The site on this ChrR-like cupin domain-containing protein from Pseudarthrobacter poses a mixed chemical problem. Its loops and strands set hydrophobic side chains among charged groups and exposed backbone, so a binder has to cover greasy patches while accommodating the polar atoms beside them.

The target sequence is: MRKPELEFHEPIVGWQKTNGDAEHGIWEQILAADPLSGDSTLLQRYEPGADTIASGVIVHDYWEEVMILSGELTDVTLGKTFTAGMYACRPPGMRHGPYLSGAGCSMLVVVRPSPEPGANGHLRP

The starting design, a helical minibinder of 64 residues, is: QKLTKKEFERALSKLEAELEYLEKALEAHEKKNPDDWEKQHKFRKAINQAQVAIVLLKRKFRNQ

Backbone model:
């Protein structure tokens, strides 16, 4: 199974609150996914003032690539603010975050499953 | 509001059946009407919607 063959279209599935975060305005909209492998592309949005501080430093077992489309995102651990046009490529095991967004932001996120056999299977659907 | 394992499995089975139907319908339509890109794309968008619904269902059950 794979992501579907798609030309340009308006996103079909609505925005969903992210799991594991506080109720502070963090939303995801899945654009395409392979539900077997966990390979997926999604939009993520932080409302102004949203943060993931309660979640602490994030670590996951999948690849994650992120392009900031608008606004700003601050990594609290690094003390650095990132803005539109910036790109992140996070291999499995990379420690990152937590994040906050004073002005809010939107991001394109690509999640790719780890190729390593025996990974603990914490795939993001 | 919490899904039982039985409810999750039933909902998942329904979505998987829908996905299989849509894939077969697209294949049949492509064979019969190879030049009808608009209808083919409509099927592909419905397939995408079903795949995302499966992902969201799995996420809901995992995270509750």
């Amino acid at each position: 199974m794979r992501k579907p063959e798609l030309e340009f279209h308006e996103p079909i599935v609505g925005w969903q609150k992210t799991n594991g975060d506080a109720e502070h305005g963090i939303w995801e909209q899945i654009l395409a996914a392979d539900p077997l492998s966990g390979d997926s592309t999604l939009l993520q949005r932080y409302e102004p003032g949203a943060d993931t501080i309660a979640s602490g430093v994030i670590v996951h077992d999948y690849w994650e690539e992120v392009m900031i489309l608008s606004g700003e995102l601050t990594d609290v651990t690094l003390g650095k603010t990132f803005t539109a046009g910036m790109y992140a490529c996070r291999p499995p095991g990379m420690r990152h975050g937590p994040y906050l967004s004073g002005a809010g932001c939107s991001m394109l996120v690509v999640v790719r499953p780890s190729p390593e056999p025996g990974a603990n299977g914490h795939l993001r659907p | 509001q919490k899904l039982t394992k039985k409810e999750f499995e039933r909902a998942l089975s329904k979505l998987e059946a829908e996905l299989e139907y849509l894939e077969k319908a697209l294949e049949a339509h492509e064979k019969k009407n190879p030049d009808d890109w608009e209808k083919q794309h409509k099927f592909r968008k419905a397939i995408n919607q079903a795949q995302v619904a499966i992902v969201l269902l799995k996420r809901k059950f995992r995270n509750q």

Every structure and binding outcome here is computed, not measured. Each candidate is built on and compared with the incumbent, the best design so far.

## Candidate 1: positions 41 and 48

The thing to know about His41 to Ile with Asn48 to Tyr is that it greatly weakens the predicted interaction. On the binder's second helix, His41 hydrogen-bonds to the target backbone at Glu7, and Asn48 does so at Leu31. The variant has no reliable placement, possibly because it gives up those bonds. The starting design stays.

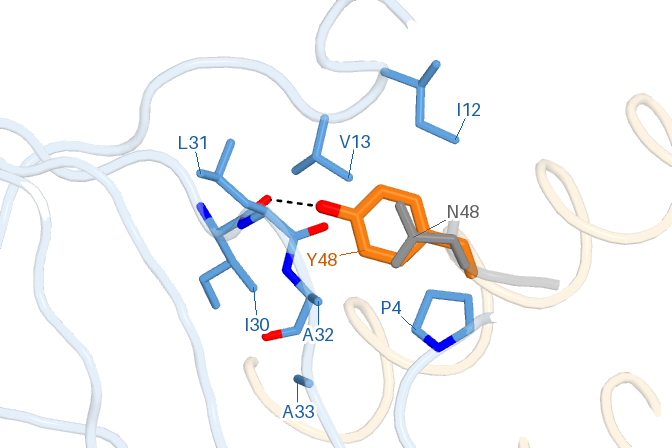
Asn48 to Tyr, with the old side chain gray, the new one orange and target residues, including Pro4, Leu31 and Ala32, blue. The close-ups each come from a single predicted structure, whose polar contacts are dashed; the discussion ignores those that don't recur across predictions.

## Candidate 2: positions 48 and 59

Compared with the incumbent, Asn48 to Phe with Arg59 to Ser produces much looser predicted binding. No convincing complex emerges. Phenylalanine's ring cannot reproduce the hydrogen bond to target Leu31, nor serine the salt bridge from Arg59 to target Glu28, so either could be responsible.

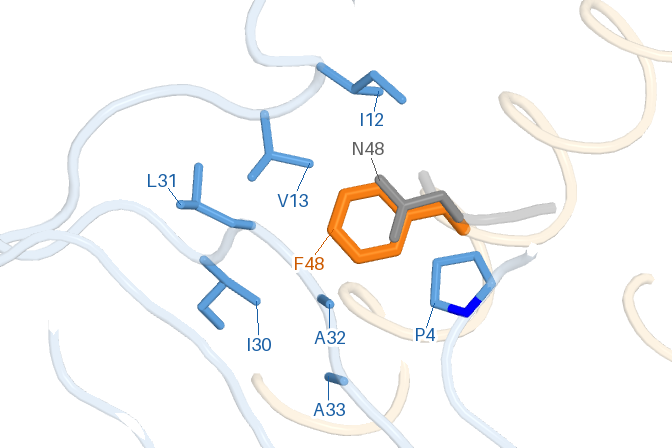
Asn48 to Phe near target Pro4, Ile30 and Leu31.

## Candidate 3: positions 20 and 49

Glu20 to Lys with Gln49 to Lys appears to boost predicted binding, and both are carried forward. Position 20, on the first helix, has no lasting target contact before or after. Lys49 lies against target Ile12 as glutamine does, while binder Asn63 loses target Asn19. These contacts do not explain the gain, though added positive charge may suit the site's acidic residues.

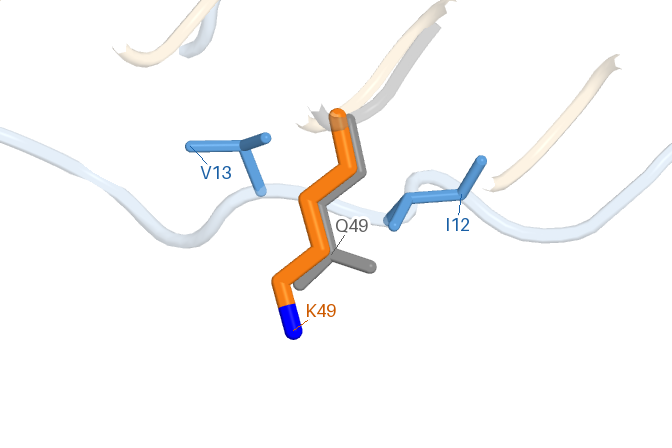
Gln49 to Lys beside target Ile12 and Val13.

## Candidate 4: positions 49 and 56

With Lys49 to Asp and Leu56 to Phe, affinity is expected to sink far below the incumbent's. Lys49 normally rests on target Ile12, and Leu56 on target Gln16 and Ile30, but the variant cannot be placed with confidence. A short, acidic aspartate is plausibly a poor neighbour for isoleucine, although the phenylalanine may contribute.

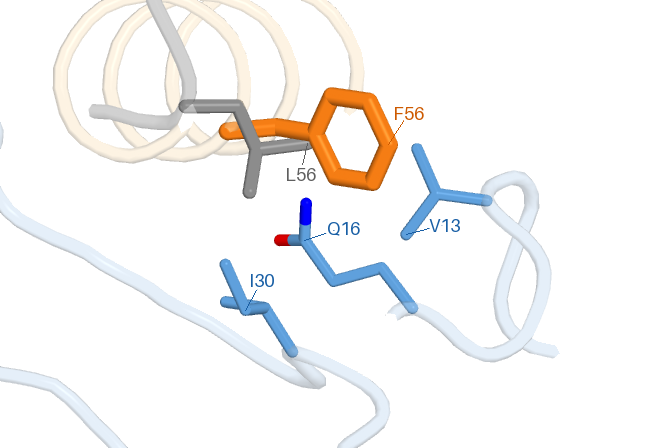
Leu56 to Phe near target Val13, Gln16 and Ile30.

## Candidate 5: positions 52 and 58

Val52 to Trp with Lys58 to Phe sharply weakens the modelled interaction. In the incumbent, Val52 nestles against target Val13 and Ile30, and Lys58 hydrogen-bonds to the backbone of target Pro35. The new arrangement is uncertain, but tryptophan may be too large for a spot that fits valine.

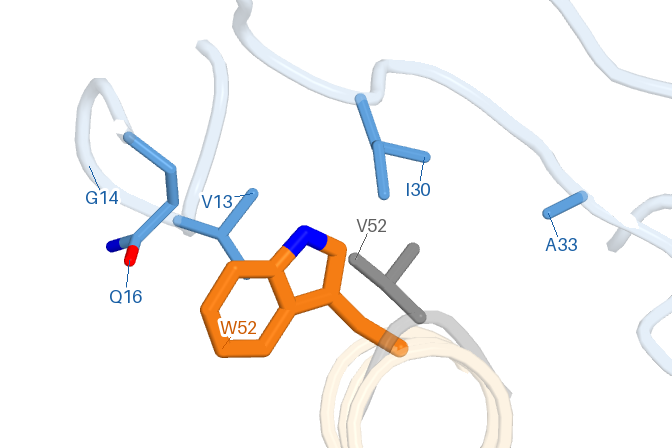
Val52 to Trp among target Val13, Gln16 and Ile30.

## Candidate 6: positions 48 and 56

Against the incumbent, Asn48 to Ser with Leu56 to Phe gives far looser computed binding. Serine keeps target Pro4 but loses Leu6 and the Leu31 hydrogen bond. Binder His41 also loses its bond to target Glu7. Phe56 retains leucine's partners, so suspicion falls on the shortened residue 48, without proof.

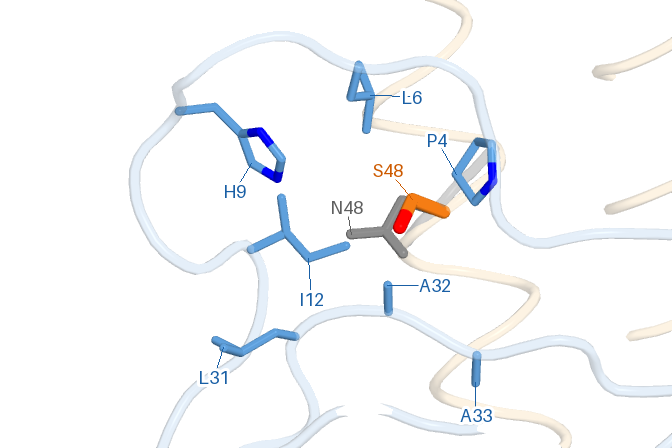
Asn48 to Ser with target Pro4, Leu6 and Leu31.

## Candidate 7: positions 44 and 48

Arg44 to Ile with Asn48 to Val appears to compromise predicted binding. Both find hydrophobic company on the target, Ile44 at Pro4 and Leu6, and Val48 at Pro4 and Ile12. However, the salt bridge to target Glu5 and the bond to Leu31 disappear, and binder Trp37 and His41 leave target Glu7. Extra grease seems poor compensation.

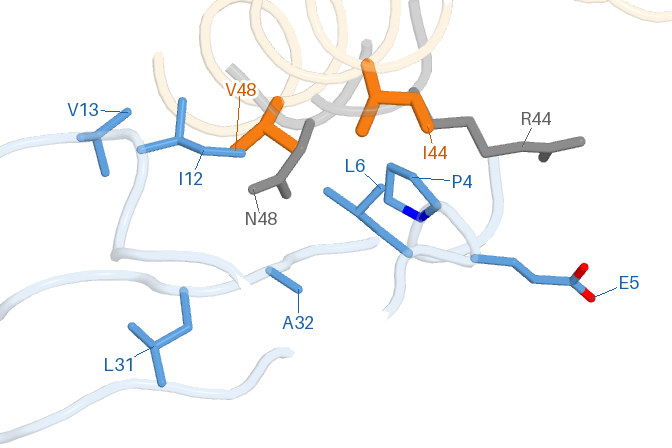
Asn48 to Val and Arg44 to Ile near target Pro4, Glu5, Leu6 and Ile12.

## Candidate 8: positions 48 and 58

For Asn48 to Lys with Lys58 to Ala, predicted affinity falls far below the incumbent's. The original residues bond to the target backbone at Leu31 and Pro35, and the variant finds no dependable position. Lysine can donate hydrogen bonds, but its length and charge probably make it a poor substitute for a compact amide.

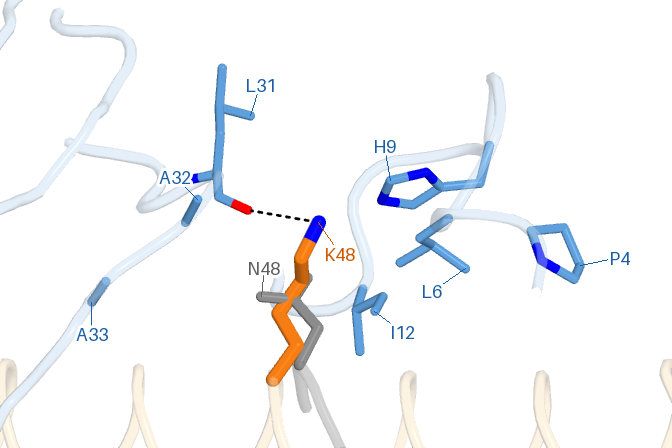
Asn48 to Lys among target Pro4, Leu6 and Leu31.

## Candidate 9: positions 19 and 58

Leu19 to Lys with Lys58 to Gln strengthens the predicted interaction, making this the incumbent. Lys19 only grazes target Met1, where leucine rests firmly, and Gln58 merely brushes target Pro35, so the backbone bond there looks dispensable. Elsewhere, binder Glu23 gains target Met1, His41 gains Leu6, and Arg44 bonds to the Glu5 backbone, while Lys45 loses Ile12. The benefit may therefore be indirect.

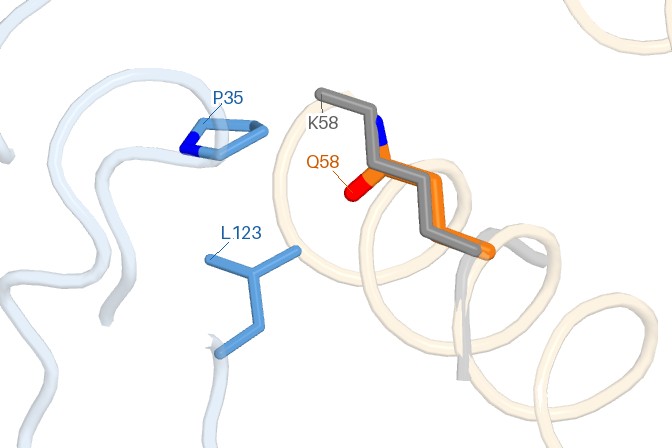
Lys58 to Gln beside target Pro35 and Leu123.

## Candidate 10: positions 48 and 49

Asn48 to Leu with Lys49 to Met produces looser modelled binding than the incumbent. The binder sits differently: residue 48 trades its usual partners for target Val13 and Ile30, and residue 49 moves from target Ile12 to Ala33 and Pro35. Asparagine's backbone bond may help hold the helix in register.

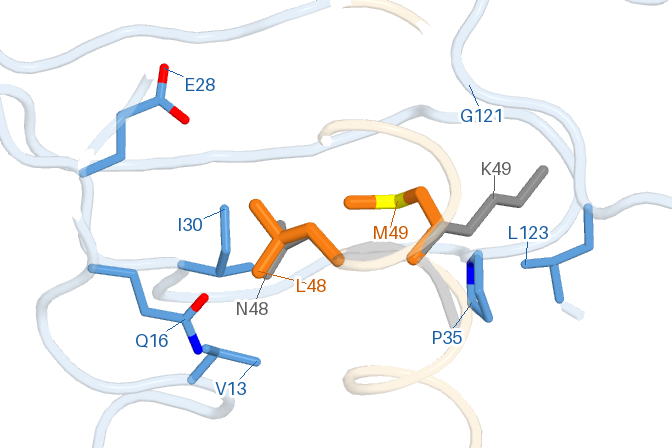
Asn48 to Leu and Lys49 to Met near target Val13, Ile30 and Pro35, with the old binder laid onto the new pose.

## Candidate 11: positions 23 and 44

In the predictions, Glu23 to Met with Arg44 to Trp appears to compromise binding severely. Glu23 contacts target Met1, while Arg44 grips both the carboxylate and the backbone of target Glu5. No trustworthy complex results, perhaps because tryptophan cannot supply that charge pairing.

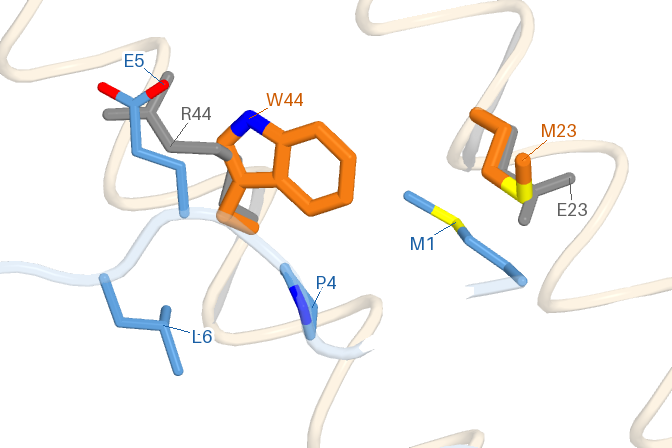
Arg44 to Trp and Glu23 to Met near target Met1 and Glu5, with the variant laid onto the earlier design's pose.

## Candidate 12: positions 41 and 44

With His41 to Met and Arg44 to Ile, affinity is expected to drop far below the incumbent's. The original pair holds the target from Glu5 to Glu7, and neither replacement offers comparable polar groups. That may be why the variant has no well-defined binding mode.

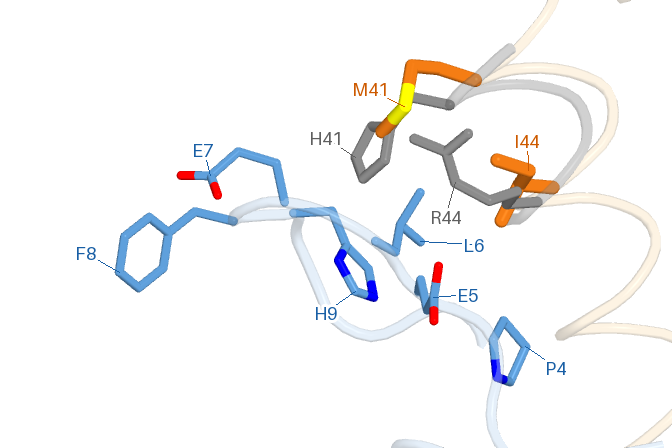
His41 to Met and Arg44 to Ile along target Glu5, Leu6 and Glu7.

## Candidate 13: positions 23 and 53

The point about Glu23 to Gln with Ala53 to Leu is that it strengthens the computed interaction, so both are kept. Gln23 preserves the contact with target Met1. Leu53 reaches target Val13, whereas alanine has no consistent partner. Wider hydrophobic coverage is a plausible explanation, though removing a negative charge may also help.

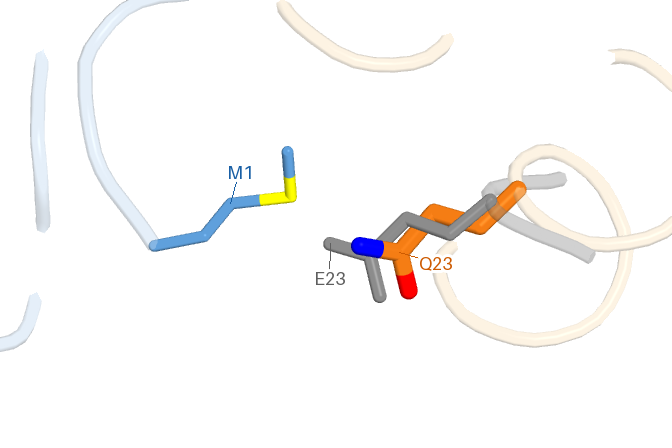
Glu23 to Gln beside target Met1.

## Candidate 14: positions 37 and 49

Relative to the new incumbent, Trp37 to Arg with Lys49 to His gives looser predicted binding. Trp37 leans on target Glu7, but arginine makes no stable contact despite its complementary charge. His49 still meets target Ile12, and binder Asn63 slips off target Asn19. Losing either the indole or lysine's charge could matter.

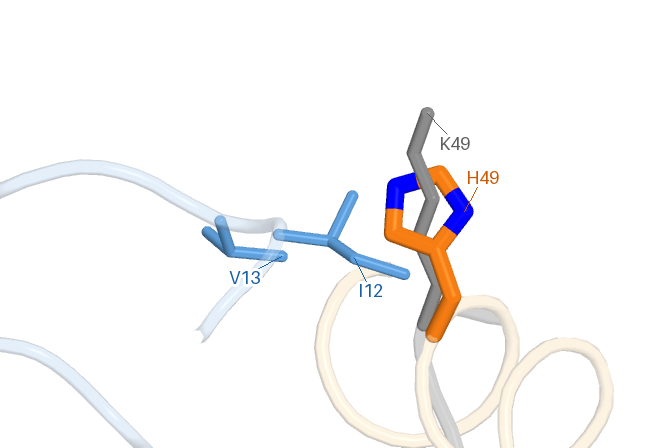
Lys49 to His beside target Ile12 and Val13.

## Candidate 15: positions 51 and 59

Gln51 to Met with Arg59 to Lys appears to impair modelled binding. Gln51 hydrogen-bonds to the target backbone at Met1, Arg2 and Ala33; methionine lies against Met1, Pro4, Asp34 and Pro35 without those bonds. Lys59 keeps the salt bridge to target Glu28 but loses Pro125. The missing amide is a likely contributor.

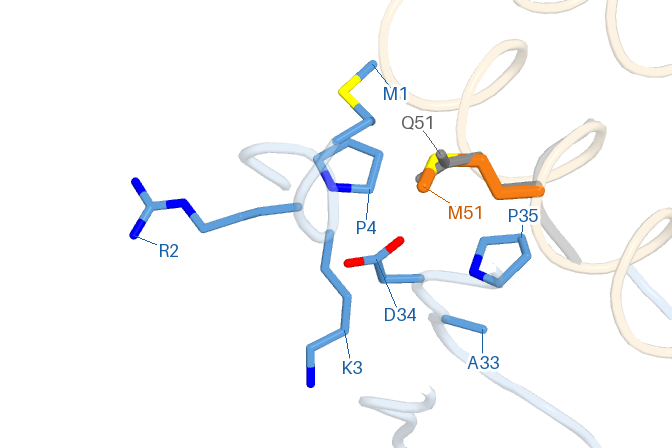
Gln51 to Met among target Met1, Arg2, Ala33 and Pro35.

## Candidate 16: positions 51 and 59

For Gln51 to Phe with Arg59 to Tyr, computed affinity sinks far below the incumbent's. The variant's placement is unresolved. These rings can replace neither glutamine's backbone bonds nor the salt bridge to target Glu28, and their bulk may add to the cost.

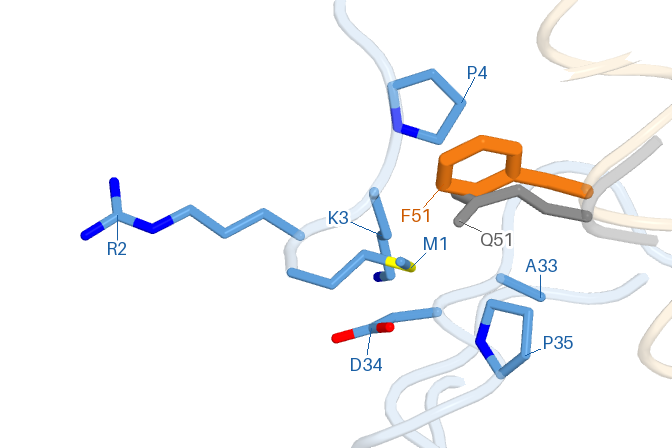
Gln51 to Phe near target Met1, Arg2, Ala33 and Pro35.

## Candidate 17: positions 51 and 56

Gln51 to Lys with Leu56 to Arg greatly weakens the predicted interaction. There is no credible complex to inspect. Lysine cannot both donate and accept hydrogen bonds as glutamine does, and arginine would bring charge beside target Ile30, so both are plausible liabilities.

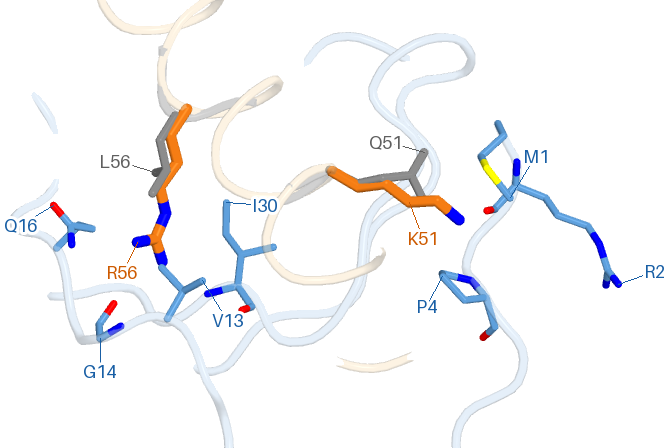
Gln51 to Lys and Leu56 to Arg near target Met1, Arg2, Gln16 and Ile30, with the variant laid onto the earlier design's pose.

## What the target wants

The best design is candidate 13, predicted to bind far better than the start. It carries Leu19 to Lys, Glu20 to Lys, Glu23 to Gln, Gln49 to Lys, Ala53 to Leu and Lys58 to Gln.

Its sequence is: QKLTKKEFERALSKLEAEKKYLQKALEAHEKKNPDDWEKQHKFRKAINKAQVLIVLLQRKFRNQ

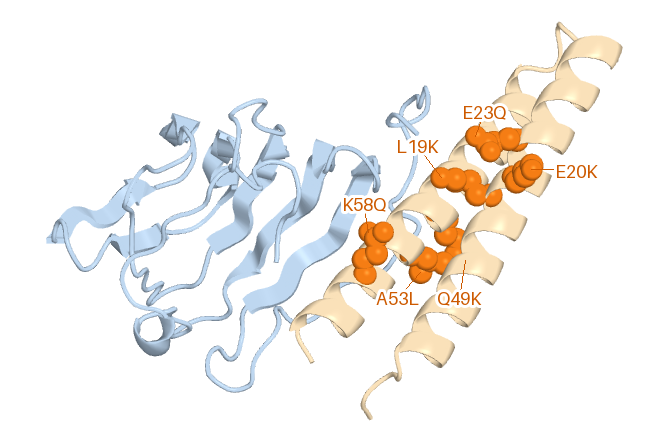
The final complex, with the target pale blue, the binder pale orange and side chains that differ from the start as orange spheres.

The predictions favor a second helix whose polar side chains engage the target backbone: His41 at target Glu7, Asn48 at Leu31, and Gln51 at Met1, Arg2 and Ala33. Every candidate replacing one of these fares worse. Flanking the two amides, binder Arg44 and Arg59 pair with target Glu5 and Glu28.

They also favor aliphatic residues at binder positions 52 to 56, covering target Val13, Ile30 and Pro35, with Trp37 against target Glu7 and Lys49 against Ile12. The predicted gains come from the margins of this core and accompany a more positive binder. Because mutations come in pairs, individual roles remain inferences, but the predictions argue against swapping the polar anchors for hydrophobic groups, replacing either anchoring amide with lysine, or crowding position 52.